# Shaping a minibinder for a tick transposon protein

The target is a transposon protein from hard ticks (Ixodidae), or possibly one domain of it. Its binding site is mostly helical, with hydrophobic side chains set among lysines and arginines.

Target sequence: MYAGGEGKDVLKRVKRMQVAPGAKSFFFKLYTGILSVRTFQADRSFYLPWGTNCLICQKPENMDHVFLHCWEGVYFWDVLQRIVQKELPLNSYGIRFLPIVDEEEMPFDLIMLCGLQCLWRAHMADFYRDQDAQPARMYFRECMVKFVELQKTQEILPEWLSRVEPLAALREF

Starting minibinder, 64 residues: SEEEKRAILQAQFMEIARELEPFREFVRFLVEKNKDHDEAKAELERVVSNFELTIEVLKEDDNN

This is the structural model for those sequences.
Amino acid sequence: MYAGGEGKDVLKRVKRMQVAPGAKSFFFKLYTGILSVRTFQADRSFYLPWGTNCLICQKPENMDHVFLHCWEGVYFWDVLQRIVQKELPLNSYGIRFLPIVDEEEMPFDLIMLCGLQCLWRAHMADFYRDQDAQPARMYFRECMVKFVELQKTQEILPEWLSRVEPLAALREF
Amino acid sequence: SEEEKRAILQAQFMEIARELEPFREFVRFLVEKNKDHDEAKAELERVVSNFELTIEVLKEDDNN
Repeated sequence: MYAGGEGKDVLKRVKRMQVAPGAKSFFFKLYTGILSVRTFQADRSFYLPWGTNCLICQKPENMDHVFLHCWEGVYFWDVLQRIVQKELPLNSYGIRFLPIVDEEEMPFDLIMLCGLQCLWRAHMADFYRDQDAQPARMYFRECMVKFVELQKTQEILPEWLSRVEPLAALREF
Repeated sequence: SEEEKRAILQAQFMEIARELEPFREFVRFLVEKNKDHDEAKAELERVVSNFELTIEVLKEDDNN
């Protein structure tokens, strides 16, 4: 069930988030379902050497698989959740509506969005056999470094900044 | 400047909205093609609504 109020709320919330434009573009495409446009374009080509199965776990690749059920995703979320000490809404509803708006605490909706975008980047790089492909955790660290740097330019530093900084320094992923 | 950054960002949102419009129109075509199949029509109408809402939010000018 996709209530119109919830949909408009998350779209406006993401539009206003302090993330790179690419992460916002990713979310709008995820929300409308055209994120599979690359998969859709691949489906129009005559030949996909590996089919539509995930190259990592050899299971059918769909949006829930990419973000929730692939081994890379399961591991990524497990580590992330342990570091931030927060259980994220990791289900089909959660990835579309980011139902974790914590007032004045840590921006878990932003963090979850960044995780989703980075998992997508990693899967698309593997799907197209990109030689420069990196694990999602490397893309995520880059996002967190930029986010932390942005927060440090504010006149008033958020009280939660110290809770996010370990994500920018992740080495154990 | 802040005004220049907002203008660049809004232009990016408008470009994404333009990318979504053909897909919205394609799904509207599918709604008509399935007008006699209640369940398929209802699901396709929900998809159209998602596109319309997303395009609306992207095109909103938050500057005032």

All structures and binding effects here are computed predictions, with nothing measured in a laboratory. Each mutant carries substitutions in the binder and is compared with the reference, the best design so far.

## 1. What do Phe13 to Tyr, Phe23 to Gly and Glu60 to Trp do?

Prediction: Affinity falls sharply, and no reliable pose emerges. In the reference, both phenylalanines pack against the target from helix 1, while loop residue Glu60 forms salt bridges with target Lys8 and Lys12. Lost packing and lost charge may both contribute.

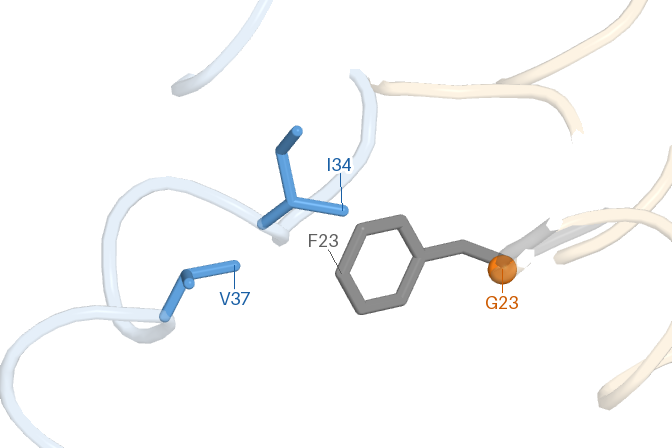
Phe23 to Gly, overlaid on the reference pose near target Ile34 and Val37, with the old side chain gray, the new residue orange and target residues blue. Dashes in these pictures mark polar contacts in a single prediction; the discussion ignores those that don't recur across predictions.

## 2. How do Phe13 to Ser, Leu58 to Lys and Asp62 to Ala fare?

Prediction: The set is very damaging, leaving the binding mode uncertain. Binder Phe13 and Leu58, on separate helices, both rest against target Phe28, which probably suits a charged lysine poorly. Loop residue Asp62 only grazes target Lys15.

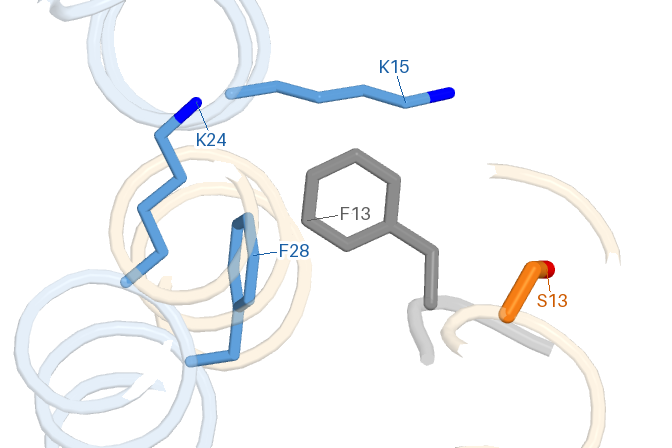
Phe13 to Ser, overlaid on the reference pose beside target Lys15, Lys24 and Phe28.

## 3. What about Phe23 to Tyr, Phe51 to Asp and Leu58 to Tyr?

Prediction: Affinity drops steeply, with no dependable complex. Binder Phe51, in helix 2, covers target Thr32 and Ile34, where burying aspartate could be costly. The new tyrosines may also disturb packing on target Ile34 and Phe28.

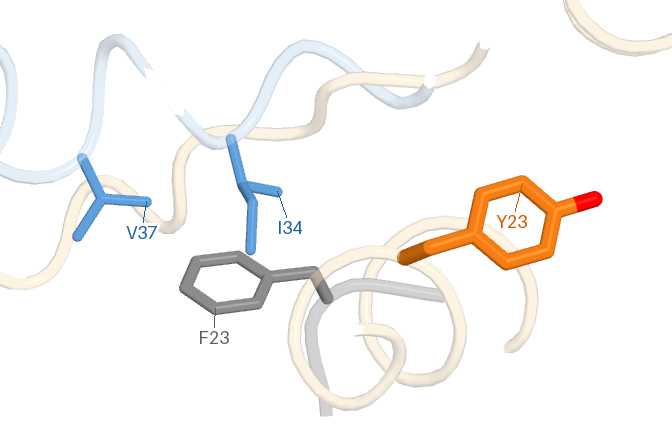
Phe23 to Tyr, overlaid on the reference pose near target Ile34 and Val37.

## 4. What follows from Leu58 to Pro, Glu60 to Thr and Asp62 to Glu?

Prediction: These are severely damaging, and the binder cannot be placed with confidence. Proline may distort helix 2 where its backbone hydrogen-bonds to target Lys15, and threonine cannot replace binder Glu60's salt bridges.

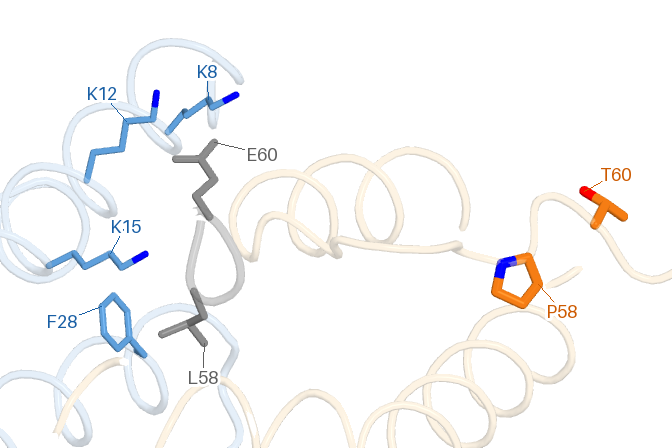
Glu60 to Thr and Leu58 to Pro, overlaid on the reference pose with target Lys8, Lys12, Lys15 and Phe28.

## 5. What does Thr54 to Ala do?

Prediction: Affinity rises sharply, and this mutant becomes the reference. Threonine in helix 2 touches target Leu11, Phe28 and Thr32, whereas alanine touches only Phe28. The pose shifts, letting binder Asn50 hydrogen-bond to target Arg96 and binder Val57 reach target Phe28. A smaller, nonpolar side chain probably lets the helix settle better.

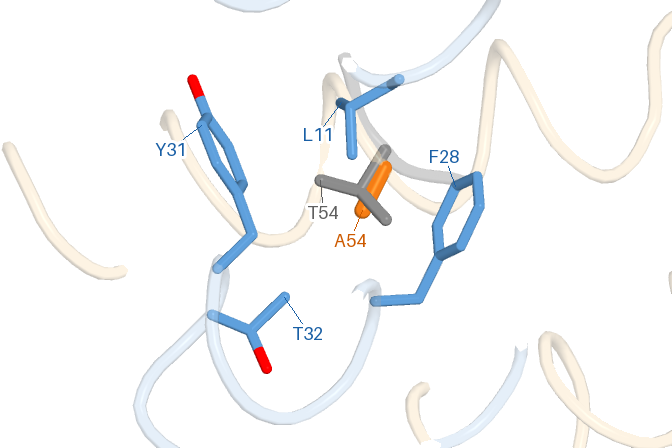
Thr54 to Ala among target Leu11, Phe28, Tyr31 and Thr32.

## 6. How do Val47 to Gln, Val57 to Glu and Leu58 to Tyr fare?

Prediction: This helix 2 trio is very damaging and yields no trustworthy pose. Binder Val57 sits against target Leu11, Lys12 and Phe28, so glutamate may bury a charge. Binder Leu58 shares that phenylalanine, while Val47 only brushes target Thr32.

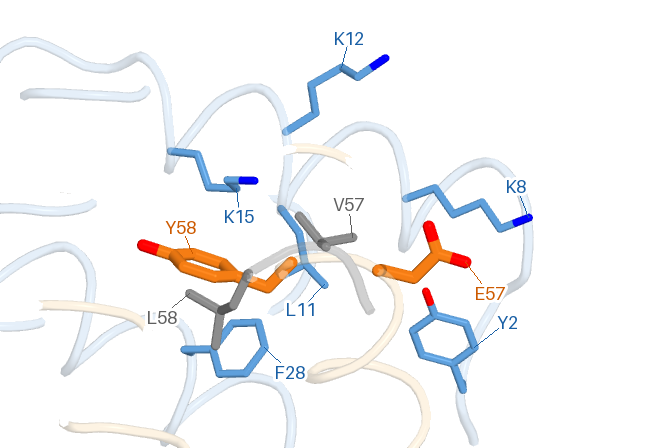
Val57 to Glu and Leu58 to Tyr near target Lys8, Leu11, Lys12, Lys15 and Phe28.

## 7. What follows from Glu39 to Val?

Prediction: The substitution is tolerated, with little change, and the reference stays. Neither side chain at this helix 2 position steadily touches the target. Binder Phe26 gains a contact with target Phe40, without evident benefit.

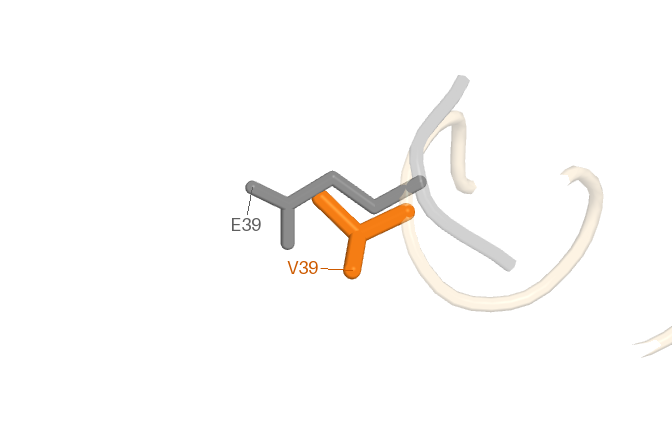
Glu39 to Val, with no target residue near enough to draw.

## 8. What about Phe13 to His, Ile16 to Met and Phe23 to Asp?

Prediction: This helix 1 set is advantageous, and all three carry forward. In a shifted pose, His13 hydrogen-bonds to the backbone of target Lys15, and Met16 meets target Lys24 and Phe28 where isoleucine met Ser25. Asp23 keeps target Ile34, leaves Val37 and forms a salt bridge with Arg38, though binder Glu19 loses its bridge to target Lys29. No single substitution can take the credit.

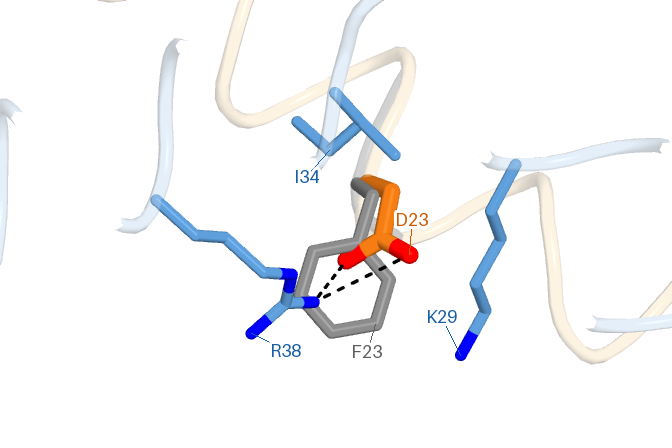
Phe23 to Asp near target Lys29, Ile34 and Arg38, with the old binder overlaid on the new pose.

## 9. What do Glu19 to Gln, Ala54 to Met and Val57 to Tyr do?

Prediction: Affinity falls a long way, and the pose is unresolved. Binder Glu19 hardly reaches the target, but Ala54 faces target Phe28, and Val57 lies against target Lys8, Leu11 and Lys12. Larger side chains there plausibly push helix 2 away.

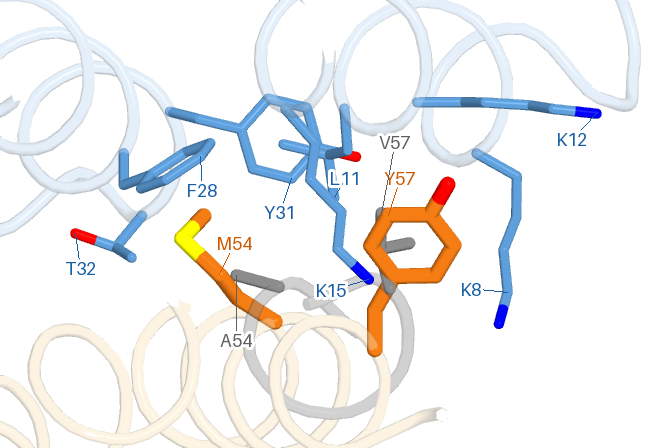
Val57 to Tyr and Ala54 to Met near target Lys8, Leu11, Lys12, Phe28 and Thr32.

## 10. How does Leu53 to Trp fare?

Prediction: It is strongly damaging. Leucine in helix 2 fits against target Gly7, Lys8, Leu11 and Tyr31, while tryptophan meets only Gly4 and Lys8. Despite some new contacts elsewhere, binder Gln12 loses target Pro21 and Lys24. The ring appears too bulky for leucine's niche.

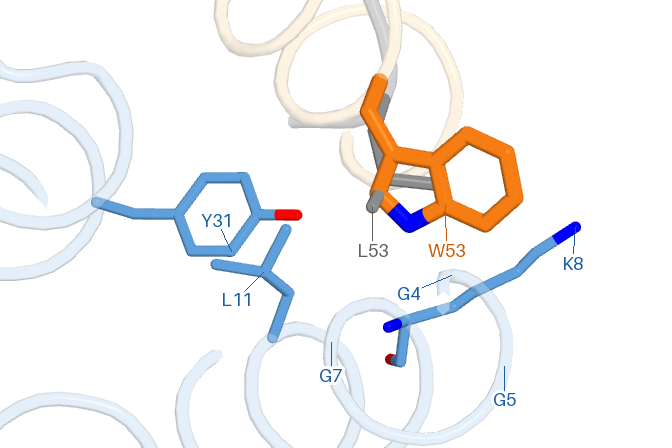
Leu53 to Trp beside target Gly4, Gly7, Lys8, Leu11 and Tyr31.

## 11. What about His13 to Tyr, Asn50 to Leu and Val57 to Trp?

Prediction: Affinity plunges, and no convincing complex forms. Binder His13 and Asn50 hydrogen-bond to the target backbone at Lys15 and Thr32, respectively. Leucine's side chain cannot make such a bond, and tryptophan may overfill valine's space.

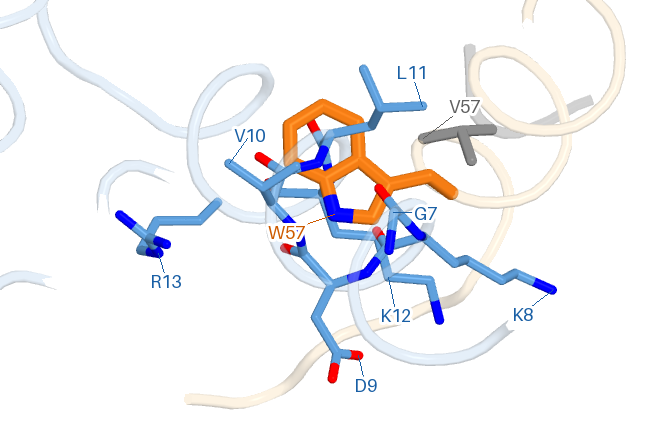
Val57 to Trp, overlaid on the reference pose along target Gly7 through Arg13.

## 12. What follows from Asp23 to Ala, Phe26 to Asn and Glu56 to His?

Prediction: Together they are highly damaging, leaving the binder's placement in doubt. Its acidic partners for target Arg38 and Lys8 disappear, one from each helix, along with the ring touching target Gln41. Poorer charge pairing is a plausible cause.

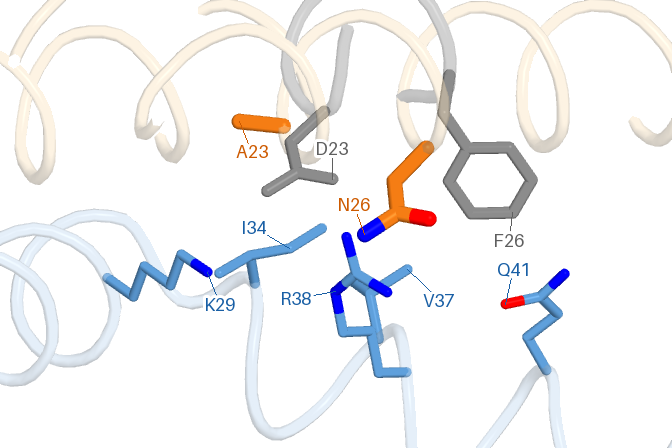
Asp23 to Ala and Phe26 to Asn, overlaid on the reference pose near target Ile34, Arg38 and Gln41.

## 13. How do Glu19 to Asp, Glu39 to Val and Phe51 to Ile fare?

Prediction: Affinity rises, and all three enter the reference. Binder Asp19 and Val39 make no lasting contact, and Ile51 keeps target Thr32 but gives up Ile34. Elsewhere, binder Met16, Phe26 and Arg46 gain target Ser25, Arg38 and Met1, respectively, while binder Gln12 and His13 lose hydrogen bonds. These contacts do not clearly explain the gain.

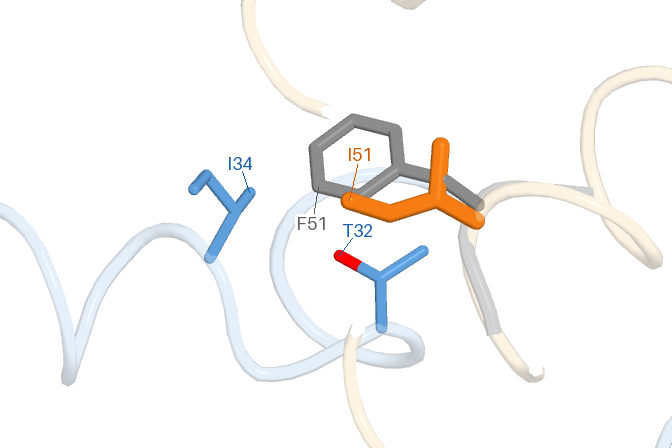
Phe51 to Ile beside target Thr32 and Ile34.

## 14. What do Leu44 to Glu, Leu53 to Val and Asn64 to Tyr do?

Prediction: The combination is damaging. In helix 2, Glu44 loses leucine's contact with target Phe46, and the shorter Val53 misses target Leu11. Terminal Tyr64 leans on target Arg16 in place of a backbone hydrogen bond. Reduced hydrophobic packing may be responsible.

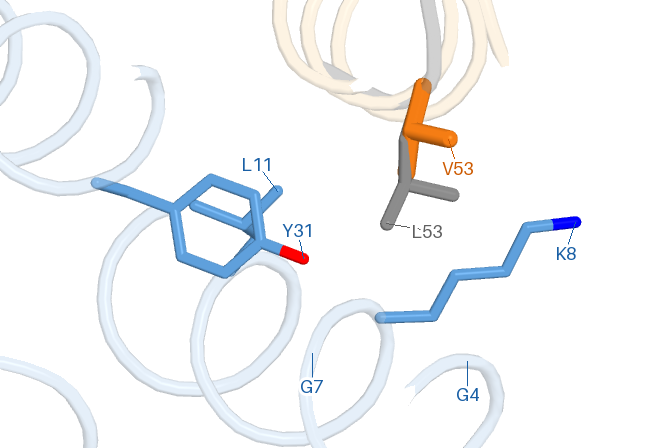
Leu53 to Val near target Gly7, Lys8, Leu11 and Tyr31.

## 15. What about Asn64 to Lys?

Prediction: Affinity is about unchanged, so the substitution is tolerated but not kept. The binder's tail loses its hydrogen bond to target Arg16. Perhaps in compensation, binder His13 regains its bond to target Lys15, and binder Asp23 pairs with target Lys29.

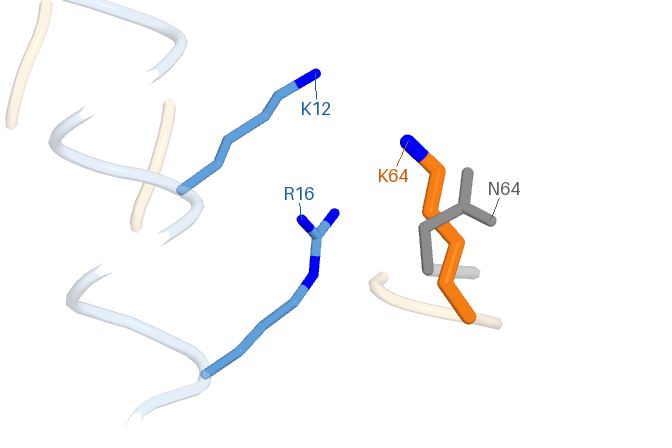
Asn64 to Lys near target Lys12 and Arg16.

## 16. How do Leu9 to Asp, Asp23 to Thr and Leu53 to Lys fare?

Prediction: Affinity falls heavily. Thr23 still touches target Ile34 but lacks the salt bridge to Arg38. Lys53 only skims target Lys8 and Leu11, where leucine packs, and may be repelled by that lysine. Binder position 9, in helix 1, loses just a marginal contact.

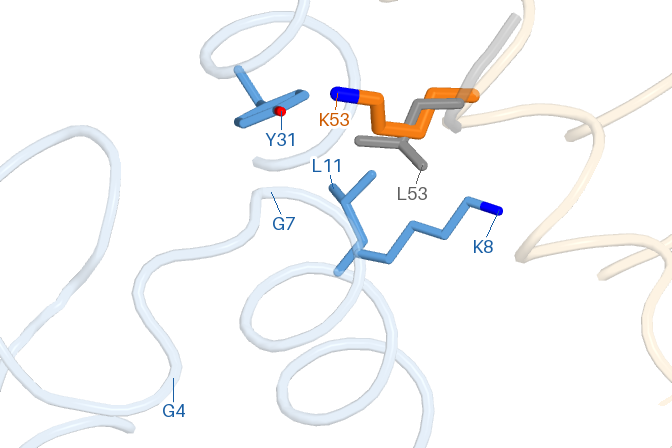
Leu53 to Lys near target Gly7, Lys8, Leu11 and Tyr31.

## What this target wants from a binder

Mutant 13 ranks best overall, with predicted binding far better than the start. It carries Phe13 to His, Ile16 to Met, Glu19 to Asp, Phe23 to Asp, Glu39 to Val, Phe51 to Ile and Thr54 to Ala.

Final sequence: SEEEKRAILQAQHMEMARDLEPDREFVRFLVEKNKDHDVAKAELERVVSNIELAIEVLKEDDNN

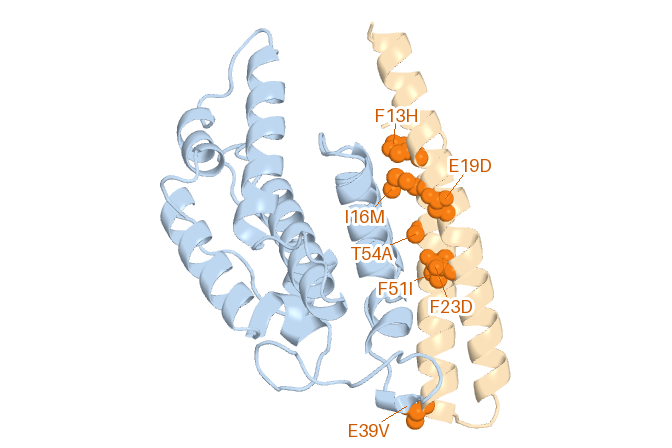
The final complex, with the target pale blue, the binder pale orange and side chains that differ from the start as orange spheres.

The predictions favor a compact nonpolar face on helix 2, with binder Leu53, Ala54, Val57 and Leu58 covering target Leu11 and Phe28. Single substitutions support alanine over threonine at 54 and leucine over tryptophan at 53. Evidence for His13, Met16, Leu44 and Ile51 as further packing residues on the binder comes only from combined changes.

Around this core, the models favor acidic side chains: binder Asp23 for target Arg38, Glu56 for target Lys8, and Glu60 for target Lys8 and Lys12. Mostly through combined substitutions, they argue against removing those acids or putting large rings, charges or proline on the nonpolar face.